The target is a rhodanese domain protein from the Terrabacteria group, possibly just one domain of it.

Target sequence: MKVIEYENYESYLGKLIDVQHPLDYEEFHDPRSKNIYADKLLLNPGLYLKKNETYYIMCRKGTLSRKVVRMLTFYGYDVVLVKNF

Starting antibody Fv, numbered sequentially along each chain: VH: QVQLKQSGPGLVQPSQSLSITCTVSGFSVTSSRVHWVRQSPGKGLEWLGVILYEGTAKYNTPFTSRLSINKDNSKSQVFFKMNSLQSNDTAIYYCARRARKPYGVIIYWGQGTLVTVSA VL: DILLTQSPVILSVSPGERVSFSCRASQSVNNELHWYQQRTNGSPRLLIKYISMLADGIPSRFSGSGSGTDFTLSINSVESEDIADYYCQQPYSLPRTFGAGTKLELK

Modelled complex:
């Protein structure tokens, strides 16, 4: 599983996706991120992601994003867990 | 509280090297990205480069051949060295660090080091 | 490189007036457009992050707006302590770039 510290993420590395529920995202998030709720993303990842791009996956607490990265990696996407937000 | 303190020479002869040390202090500053920016009357603010968490550096293209940024994590120090200075390198040189959370914007700046390259 | 073009070069205003600073990017910077204040002999000070978010400790007379490639910093009632240079900055693409600045001065 590919991992980066939140402190080391920058936008030129790739797109930042926050997988929190929209209500949690509205309350507090990194302004660089796009919200795609984990359940929607995992149901149909091809709707949101391209396999030739690198995505950086985060959430506020880290547990949901770890699940998403593990599953998207299994599906063949290039995804990196952003930890310690 | 994060603080950046700079040391280094103020007057440099043409073609000589510039060395500046940036000492960082604050909460849990164990792995930091430190940026370098200079400010000149003619060109304003220019981003020069950054030292990354793992100790490698990225440089702005015009400076790639003559700029070296290194660090010593045990001393919380970042070292800036630029070779072959000319008069148009006269500027105030800053080290700067971004806020860790929540938004990652550069907010902590050193006091600046005025570097004058004599004609 | 993403070029940030600031206008005007100098703003001359009386205390209490509203003033606006323009910054235009040569290509999209998403929402990663920040504004810095620099007083004489000082280091840059963050004012506005991500177009419109006020940085900690910055007075509410400062505001930011914009979208696409056209961005504005505003001061709704200028005070003497606001006399400074103002810079926009983008970290979206490397190299990180700054505008050339706008000088605010009193008449």
């Amino acid at each position: 599983m590919k991992v980066i510290e939140y402190e080391n993420y920058e936008s030129y590395l790739g797109k930042l996706i926050d997988v929190q529920h929209p209500l949690d995202y509205e309350e507090f998030h990194d302004p660089r991120s796009k919200n795609i709720y984990a359940d929607k993303l995992l149901l149909n990842p091809g709707l949101y992601l391209k396999k030739n791009e690198t995505y950086y996956i985060m959430c506020r607490k880290g547990t949901l994003s770890r699940k998403v990265v593990r599953m998207l990696t299994f599906y063949g996407y290039d995804v990196v867990l952003v930890k310690n937000f | 509280q994060v603080q950046l303190k700079q040391s280094g020479p103020g007057l440099v002869q043409p073609s000589q090297s510039l060395s500046i040390t940036c000492t960082v202090s604050g909460f849990s500053v164990t792995s930091s990205r430190v940026h370098w920016v200079r400010q000149s009357p003619g060109k304003g603010l220019e981003w020069l480069g950054v030292i990354l968490y793992e100790g490698t550096a990225k440089y702005n293209t015009p400076f790639t051949s003559r700029l070296s940024i290194n660090k010593d994590n045990s001393k919380s120090q970042v070292f800036f060295k630029m070779n072959s200075l000319q008069s148009n390198d006269t500027a105030i040189y800053y080290c700067a660090r971004r806020a860790r959370k929540p938004y990652g914007v550069i907010i902590y700046w050193g006091q600046g080091t005025l570097v004058t390259v004599s004609a | 490189d993403i070029l940030l073009t600031q206008s005007p070069v100098i703003l001359s205003v009386s205390p209490g007036e509203r003033v606006s600073f323009s910054c235009r990017a040569s290509q999209s910077v998403n929402n990663e457009l920040h504004w810095y204040q620099q007083r004489t002999n000082g280091s840059p000070r963050l004012l506005i992050k991500y177009i419109s978010m006020l940085a900690d400790g910055i007075p509410s007379r400062f505001s930011g707006s914009g979208s696409g490639t056209d961005f504005t910093l505003s001061i709704n009632s200028v005070e003497s302590e606001d006399i400074a240079d103002y810079y926009c900055q983008q970290p979206y693409s490397l190299p990180r770039t700054f505008g050339a600045g706008t000088k605010l001065e009193l008449k």

Every structure and outcome here reflects a model's prediction, and none comes from an experiment.

Step 1 combines heavy-chain K58I, K101V and Y103M, and the model finds the result less likely to bind than the starting design, which is the first reference. In that reference, Lys58 rests against target Tyr12, Lys101 hydrogen-bonds to the backbone of target Phe85, and Tyr103 covers target Asp30 and Pro31. The mutant cannot be placed reliably, so what the new side chains do is unknown.

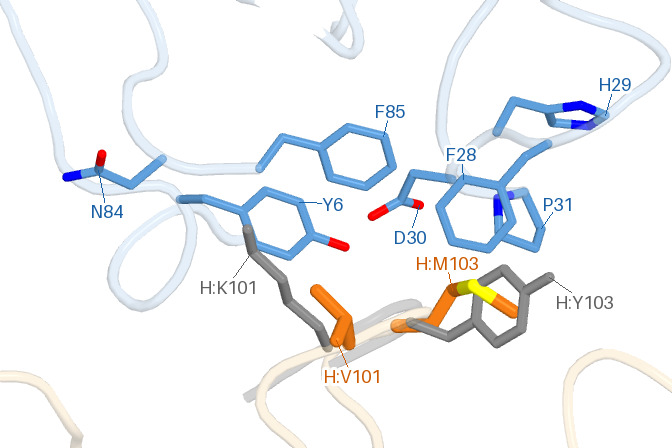
Heavy-chain Y103M and K101V near target Asp30, Pro31 and Phe85, with old side chains gray, new ones orange and target residues blue. The close-ups each come from a single predicted structure, whose polar contacts are dashed; a bond that most other predictions lack is treated as absent in the text.

Step 2, heavy-chain R33S and P102L with light-chain E32D, is far less likely to bind by the model. Heavy-chain Arg33 normally forms a salt bridge with target Glu10, Pro102 hydrogen-bonds through its backbone to target Tyr6, and light-chain Glu32 bonds to target Ser11. Serine cannot supply that salt bridge, but without a dependable pose the cause stays open.

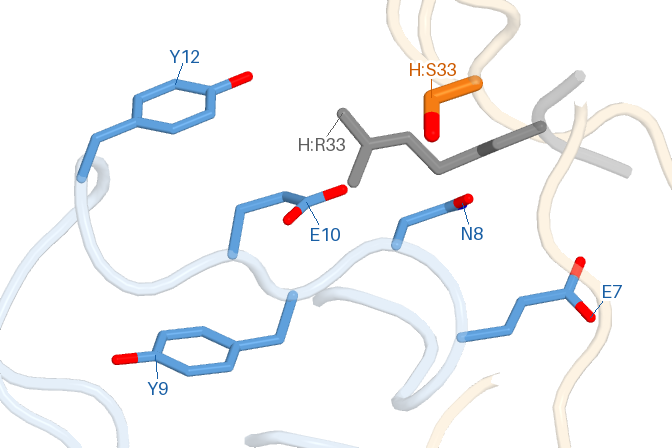
Heavy-chain R33S beside target Asn8 and Glu10.

In step 3, heavy-chain Y103W plus light-chain Y50D and Y92K make predicted binding far less likely. The reference's heavy-chain Tyr103 and light-chain Tyr50 both lie against target Pro31, while light-chain Tyr92 touches target Ser11. No clear pose emerges. Aromatic rings pair well with proline, so charges may be poor substitutes for this kind of surface.

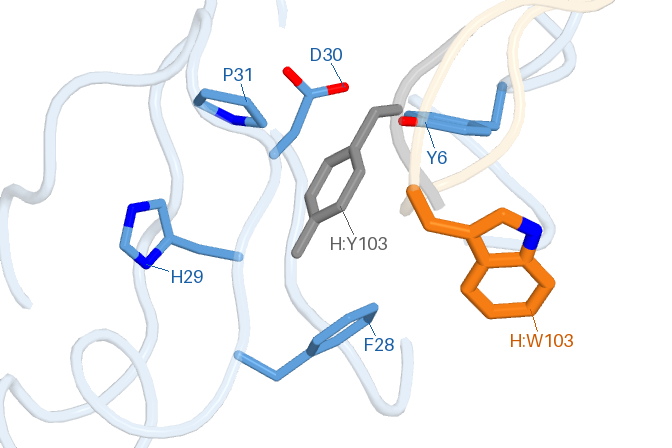
Heavy-chain Y103W near target Phe28, Asp30 and Pro31.

Step 4 tries heavy-chain R97Y and K101T with light-chain Y50W, and the model rates it far less likely to bind. It gives up the charge that pairs Arg97 with target Glu7, shortens the side chain reaching target Phe85, and enlarges the ring beside target Pro31 and Arg32. The placement is too uncertain to separate these effects.

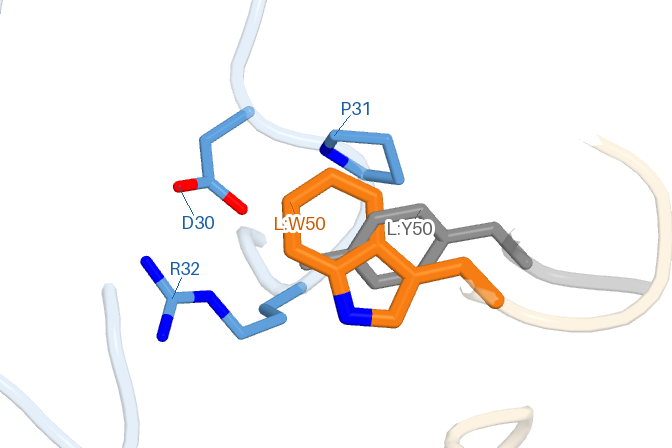
Light-chain Y50W next to target Pro31 and Arg32.

Step 5 pairs heavy-chain Y53H with light-chain S52N and is more likely to bind, by the model. Tyr53 only leans on target Asn8, whereas His53 also hydrogen-bonds to it, as suits a small polar ring beside an amide. Light-chain position 52 makes no consistent contact either way. The new bond is a plausible explanation, although heavy-chain Arg98 loses its salt bridge to target Glu10. Both mutations enter the reference.

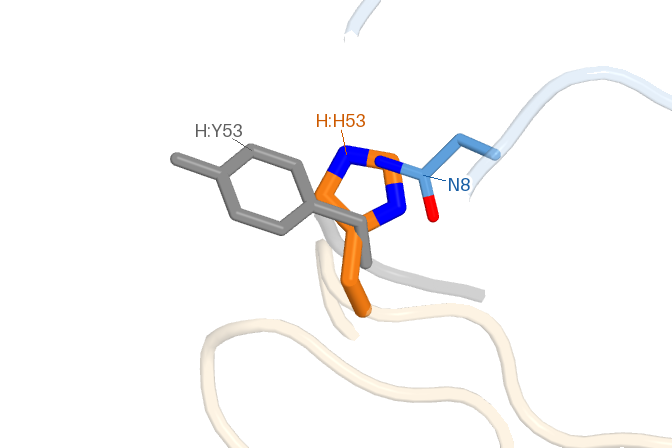
Heavy-chain Y53H beside target Asn8.

With heavy-chain S32H, R33N and K101I, step 6 is predicted to be far less likely to bind. In the reference, Ser32 hydrogen-bonds to target Glu7, Arg33 holds target Asn8 and Glu10, and Lys101 reaches target Tyr6 and Asn84. The model settles on no pose. Removing positive charge opposite an acidic patch may be part of the trouble.

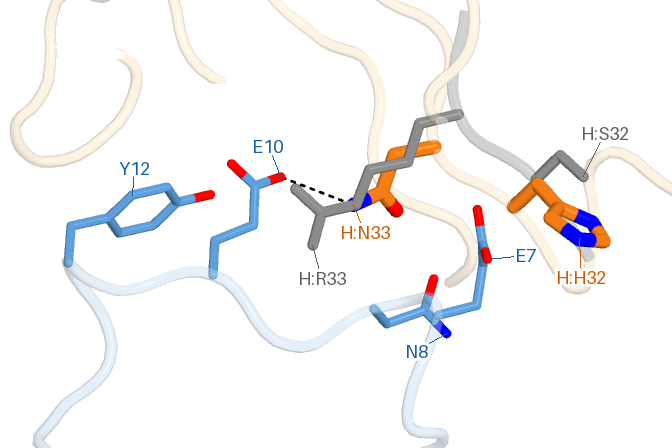
Heavy-chain R33N and S32H facing target Glu7, Asn8 and Glu10.

Step 7 takes heavy-chain R33S with light-chain Y50H, and modelled binding becomes far less likely. The pair removes the charge facing target Glu10 and shrinks the ring lying against target Pro31 and Arg32. Either could matter, and there is no trustworthy pose to inspect.

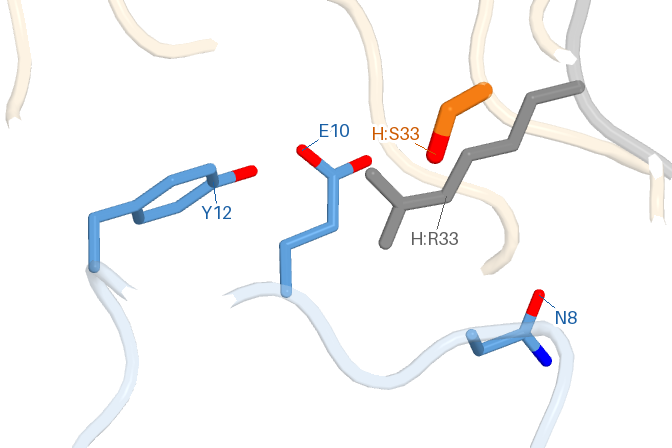
Heavy-chain R33S near target Asn8, Glu10 and Tyr12.

Step 8 brings heavy-chain S32K together with light-chain E32D and R96Y, giving a design the model considers more likely to bind. Heavy-chain Lys32 only grazes target Glu7, where serine made a hydrogen bond. Light-chain Asp32 keeps the bond to target Ser11 but no longer touches target Arg32. Light-chain position 96 trades a salt bridge with target Glu10 for ring contact with target Tyr12.

Elsewhere, heavy-chain Arg98 regains Glu10 and no longer sits near the like charge of target Arg32, heavy-chain Arg97 loses Glu7, and light-chain Tyr92 gains a backbone bond to Tyr12. Less crowding of positive charge may help, though no mutation is isolated. All three are carried forward.

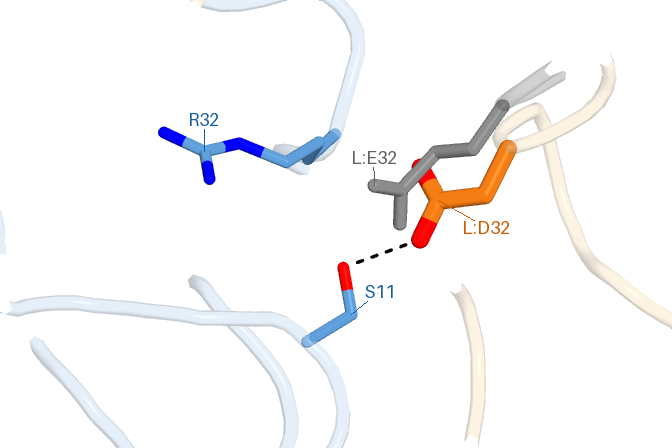
Light-chain E32D with target Ser11 and Arg32.

For step 9, heavy-chain P102G and light-chain N30K, the model's verdict is far less likely to bind. Gly102 loses proline's backbone bond to target Tyr6 and its contact with target Phe28, while light-chain Lys30 loses a faint contact with target Arg32. Proline's rigid ring may hold CDR-H3 in a shape that flexible glycine cannot maintain.

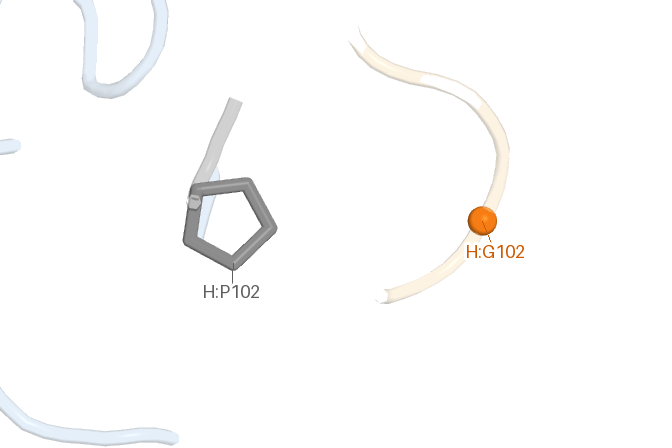
Heavy-chain P102G, with the old binder laid onto the new pose and no target residue close enough to draw.

Step 10 consists of heavy-chain S31A and light-chain S93G and L94Y, and comes out far less likely to bind in the prediction. Both serines make only marginal contacts. Leu94 sits against target Tyr12, but Tyr94 hydrogen-bonds to target Glu10 instead. Heavy-chain Lys58 also leaves Tyr12. Although light-chain Tyr92 gains contact there, the new arrangement apparently fails to replace the old fit.

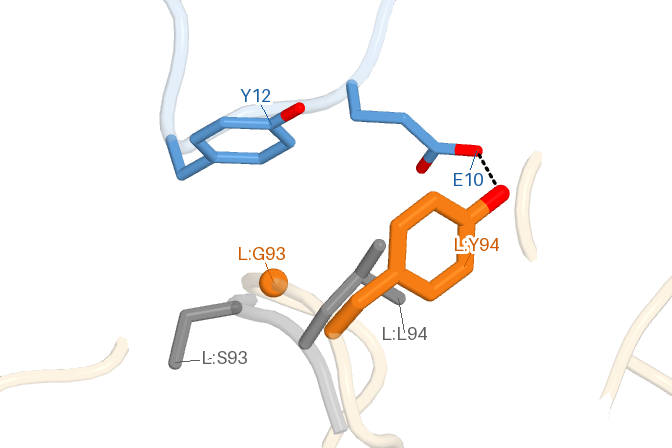
Light-chain L94Y and S93G near target Glu10 and Tyr12, with the old binder laid onto the new pose.

Heavy-chain R33S and P102L join light-chain N31S in step 11, which the model judges far less likely to bind. Ser33 reaches neither target Asn8 nor Glu10. Leu102 still touches target Phe28 but loses the backbone bond to Tyr6. Light-chain Ser31 touches target Pro31 without asparagine's bond to its backbone. Simple contact seems a poor exchange for these polar anchors.

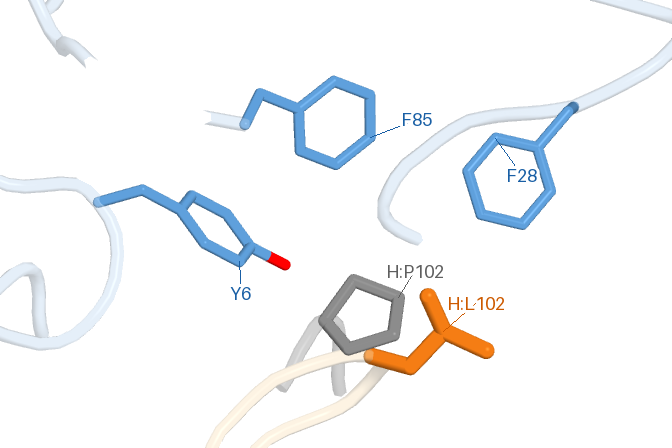
Heavy-chain P102L among target Tyr6, Phe28 and Phe85.

Step 12, heavy-chain Y103W with light-chain Y50F and L94Q, leaves predicted binding far less likely. The reference's Tyr103 lies across target Phe28, Asp30 and Pro31 and bonds to the His29 backbone. The mutations enlarge that ring, strip the hydroxyl from light-chain Tyr50 and put a polar group by target Tyr12. With the pose unresolved, none can be singled out.

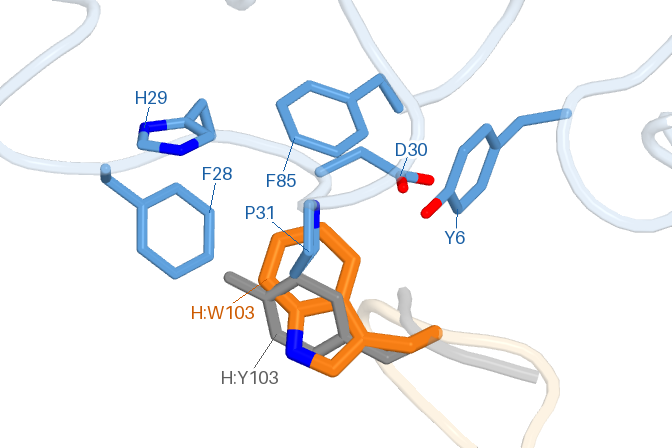
Heavy-chain Y103W beside target Phe28, His29, Asp30 and Pro31.

In step 13, heavy-chain R98T and light-chain N30R and L94I yield a design far less likely to bind, according to the model. Thr98 loses arginine's bond to the target Glu7 backbone and its salt bridge with Glu10, probably because it is short and uncharged. Heavy-chain Tyr103 also leaves target His29, Asp30 and Pro31. The light-chain replacements largely preserve their contacts, which points toward position 98.

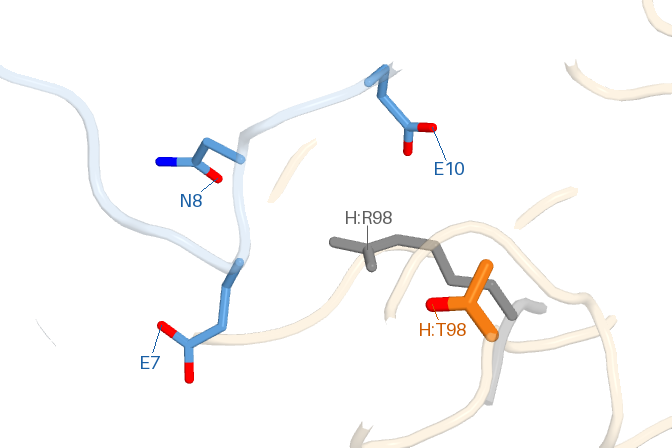
Heavy-chain R98T opposite target Glu7, Asn8 and Glu10.

Step 14 makes heavy-chain T30S, S31I and R33K, and the model sees it as more likely to bind. Neither Ser30 nor Ile31 consistently touches the target. Lys33 lies less closely against target Asn8 and Glu10 than arginine does, but keeps the backbone bond and salt bridge that serine loses. Heavy-chain Lys32 now settles against target Glu7. The contacts do not show which mutation helps, and all three join the reference.

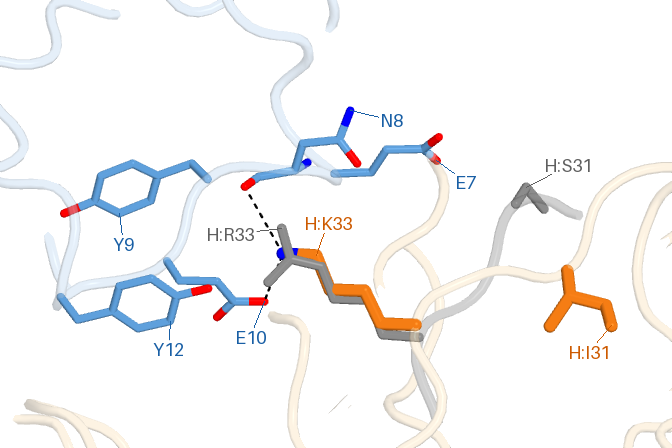
Heavy-chain R33K and S31I near target Glu7, Asn8 and Glu10.

Step 15 introduces heavy-chain V29L, R98P and Y103L, and is less likely to bind by the model. Position 29 stays off the target. Pro98 drops arginine's links to target Glu7 and Glu10, though light-chain Tyr96 picks up a bond to Glu10 while leaving Tyr12. Leu103 still covers target Asp30 and Pro31 but loses the bond to His29, suggesting that tyrosine offers more than hydrophobic bulk.

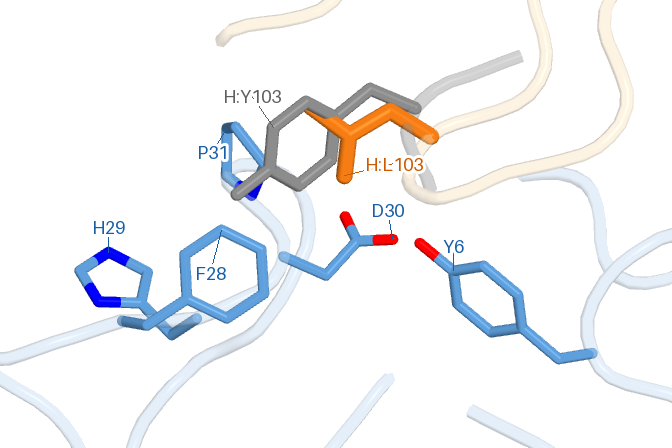
Heavy-chain Y103L against target His29, Asp30 and Pro31.

Under step 16's heavy-chain K58T and P102L and light-chain Y96N, modelled binding is far less likely. Thr58 and Asn96 both lose target Tyr12, Leu102 loses target Tyr6, and the pose shifts. The smaller side chains probably leave Tyr12 poorly supported, and leucine again fails to reproduce proline's backbone bond.

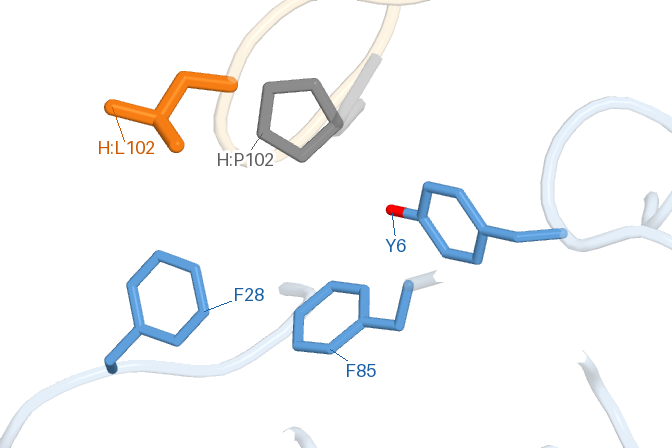
Heavy-chain P102L near target Tyr6, Phe28 and Phe85.

Step 17 combines heavy-chain R98T with light-chain L94I and Y96S, which the model scores as far less likely to bind. Ile94 stays against target Tyr12, but Ser96 does not reach it. Thr98 again abandons target Glu7 and Glu10, and heavy-chain Lys33 loses its bond to target Asn8. Both the acidic patch and the aromatic contact appear to suffer.

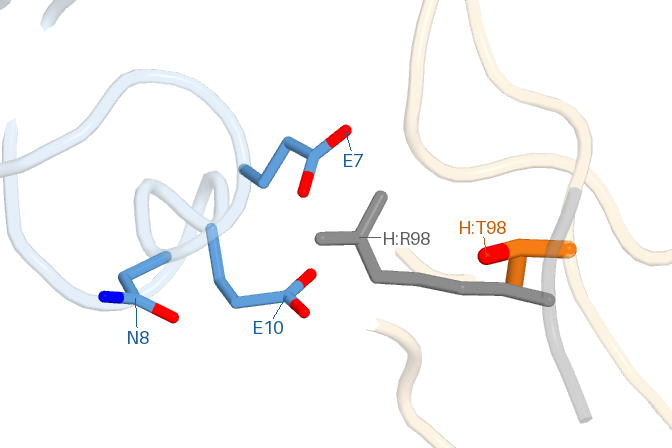
Heavy-chain R98T near target Glu7, Asn8 and Glu10.

The best design is the one from step 14. It carries heavy-chain T30S, S31I, S32K, R33K and Y53H, and light-chain E32D, S52N and R96Y. By the model it is far more likely to bind than the starting design, with moderate confidence in the interface.

Final sequence: VH: QVQLKQSGPGLVQPSQSLSITCTVSGFSVSIKKVHWVRQSPGKGLEWLGVILHEGTAKYNTPFTSRLSINKDNSKSQVFFKMNSLQSNDTAIYYCARRARKPYGVIIYWGQGTLVTVSA VL: DILLTQSPVILSVSPGERVSFSCRASQSVNNDLHWYQQRTNGSPRLLIKYINMLADGIPSRFSGSGSGTDFTLSINSVESEDIADYYCQQPYSLPYTFGAGTKLELK

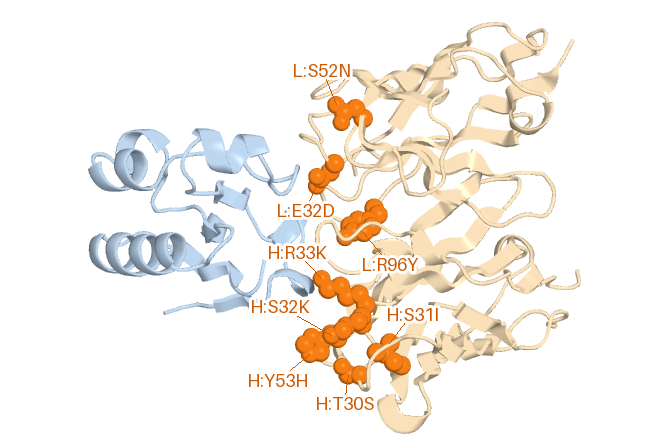
The final complex, with the target pale blue, the binder pale orange and side chains that differ from the start as orange spheres.

Because mutations always come in groups, the preferences at individual positions are inferences. The predictions favor long, positive side chains at heavy-chain 32, 33 and 98, facing target Glu7 and Glu10. They also favor hydrogen-bond partners for target Asn8 and Ser11, here heavy-chain His53 and light-chain Asp32. Target Tyr12 is best served by heavy-chain Lys58 with light-chain Leu94 and Tyr96, and target Tyr6 by heavy-chain Lys101 and Pro102. Around target Pro31, the model prefers tyrosines at heavy-chain 103 and light-chain 50, with light-chain Asn30 and Asn31 bonding to the target backbone.

The predictions argue against neutral residues at heavy-chain 33 or 98, replacing Pro102, and small side chains at light-chain 96. Every design that replaces heavy-chain Tyr103 or light-chain Tyr50 also fares worse, even when the substitute is another aromatic residue.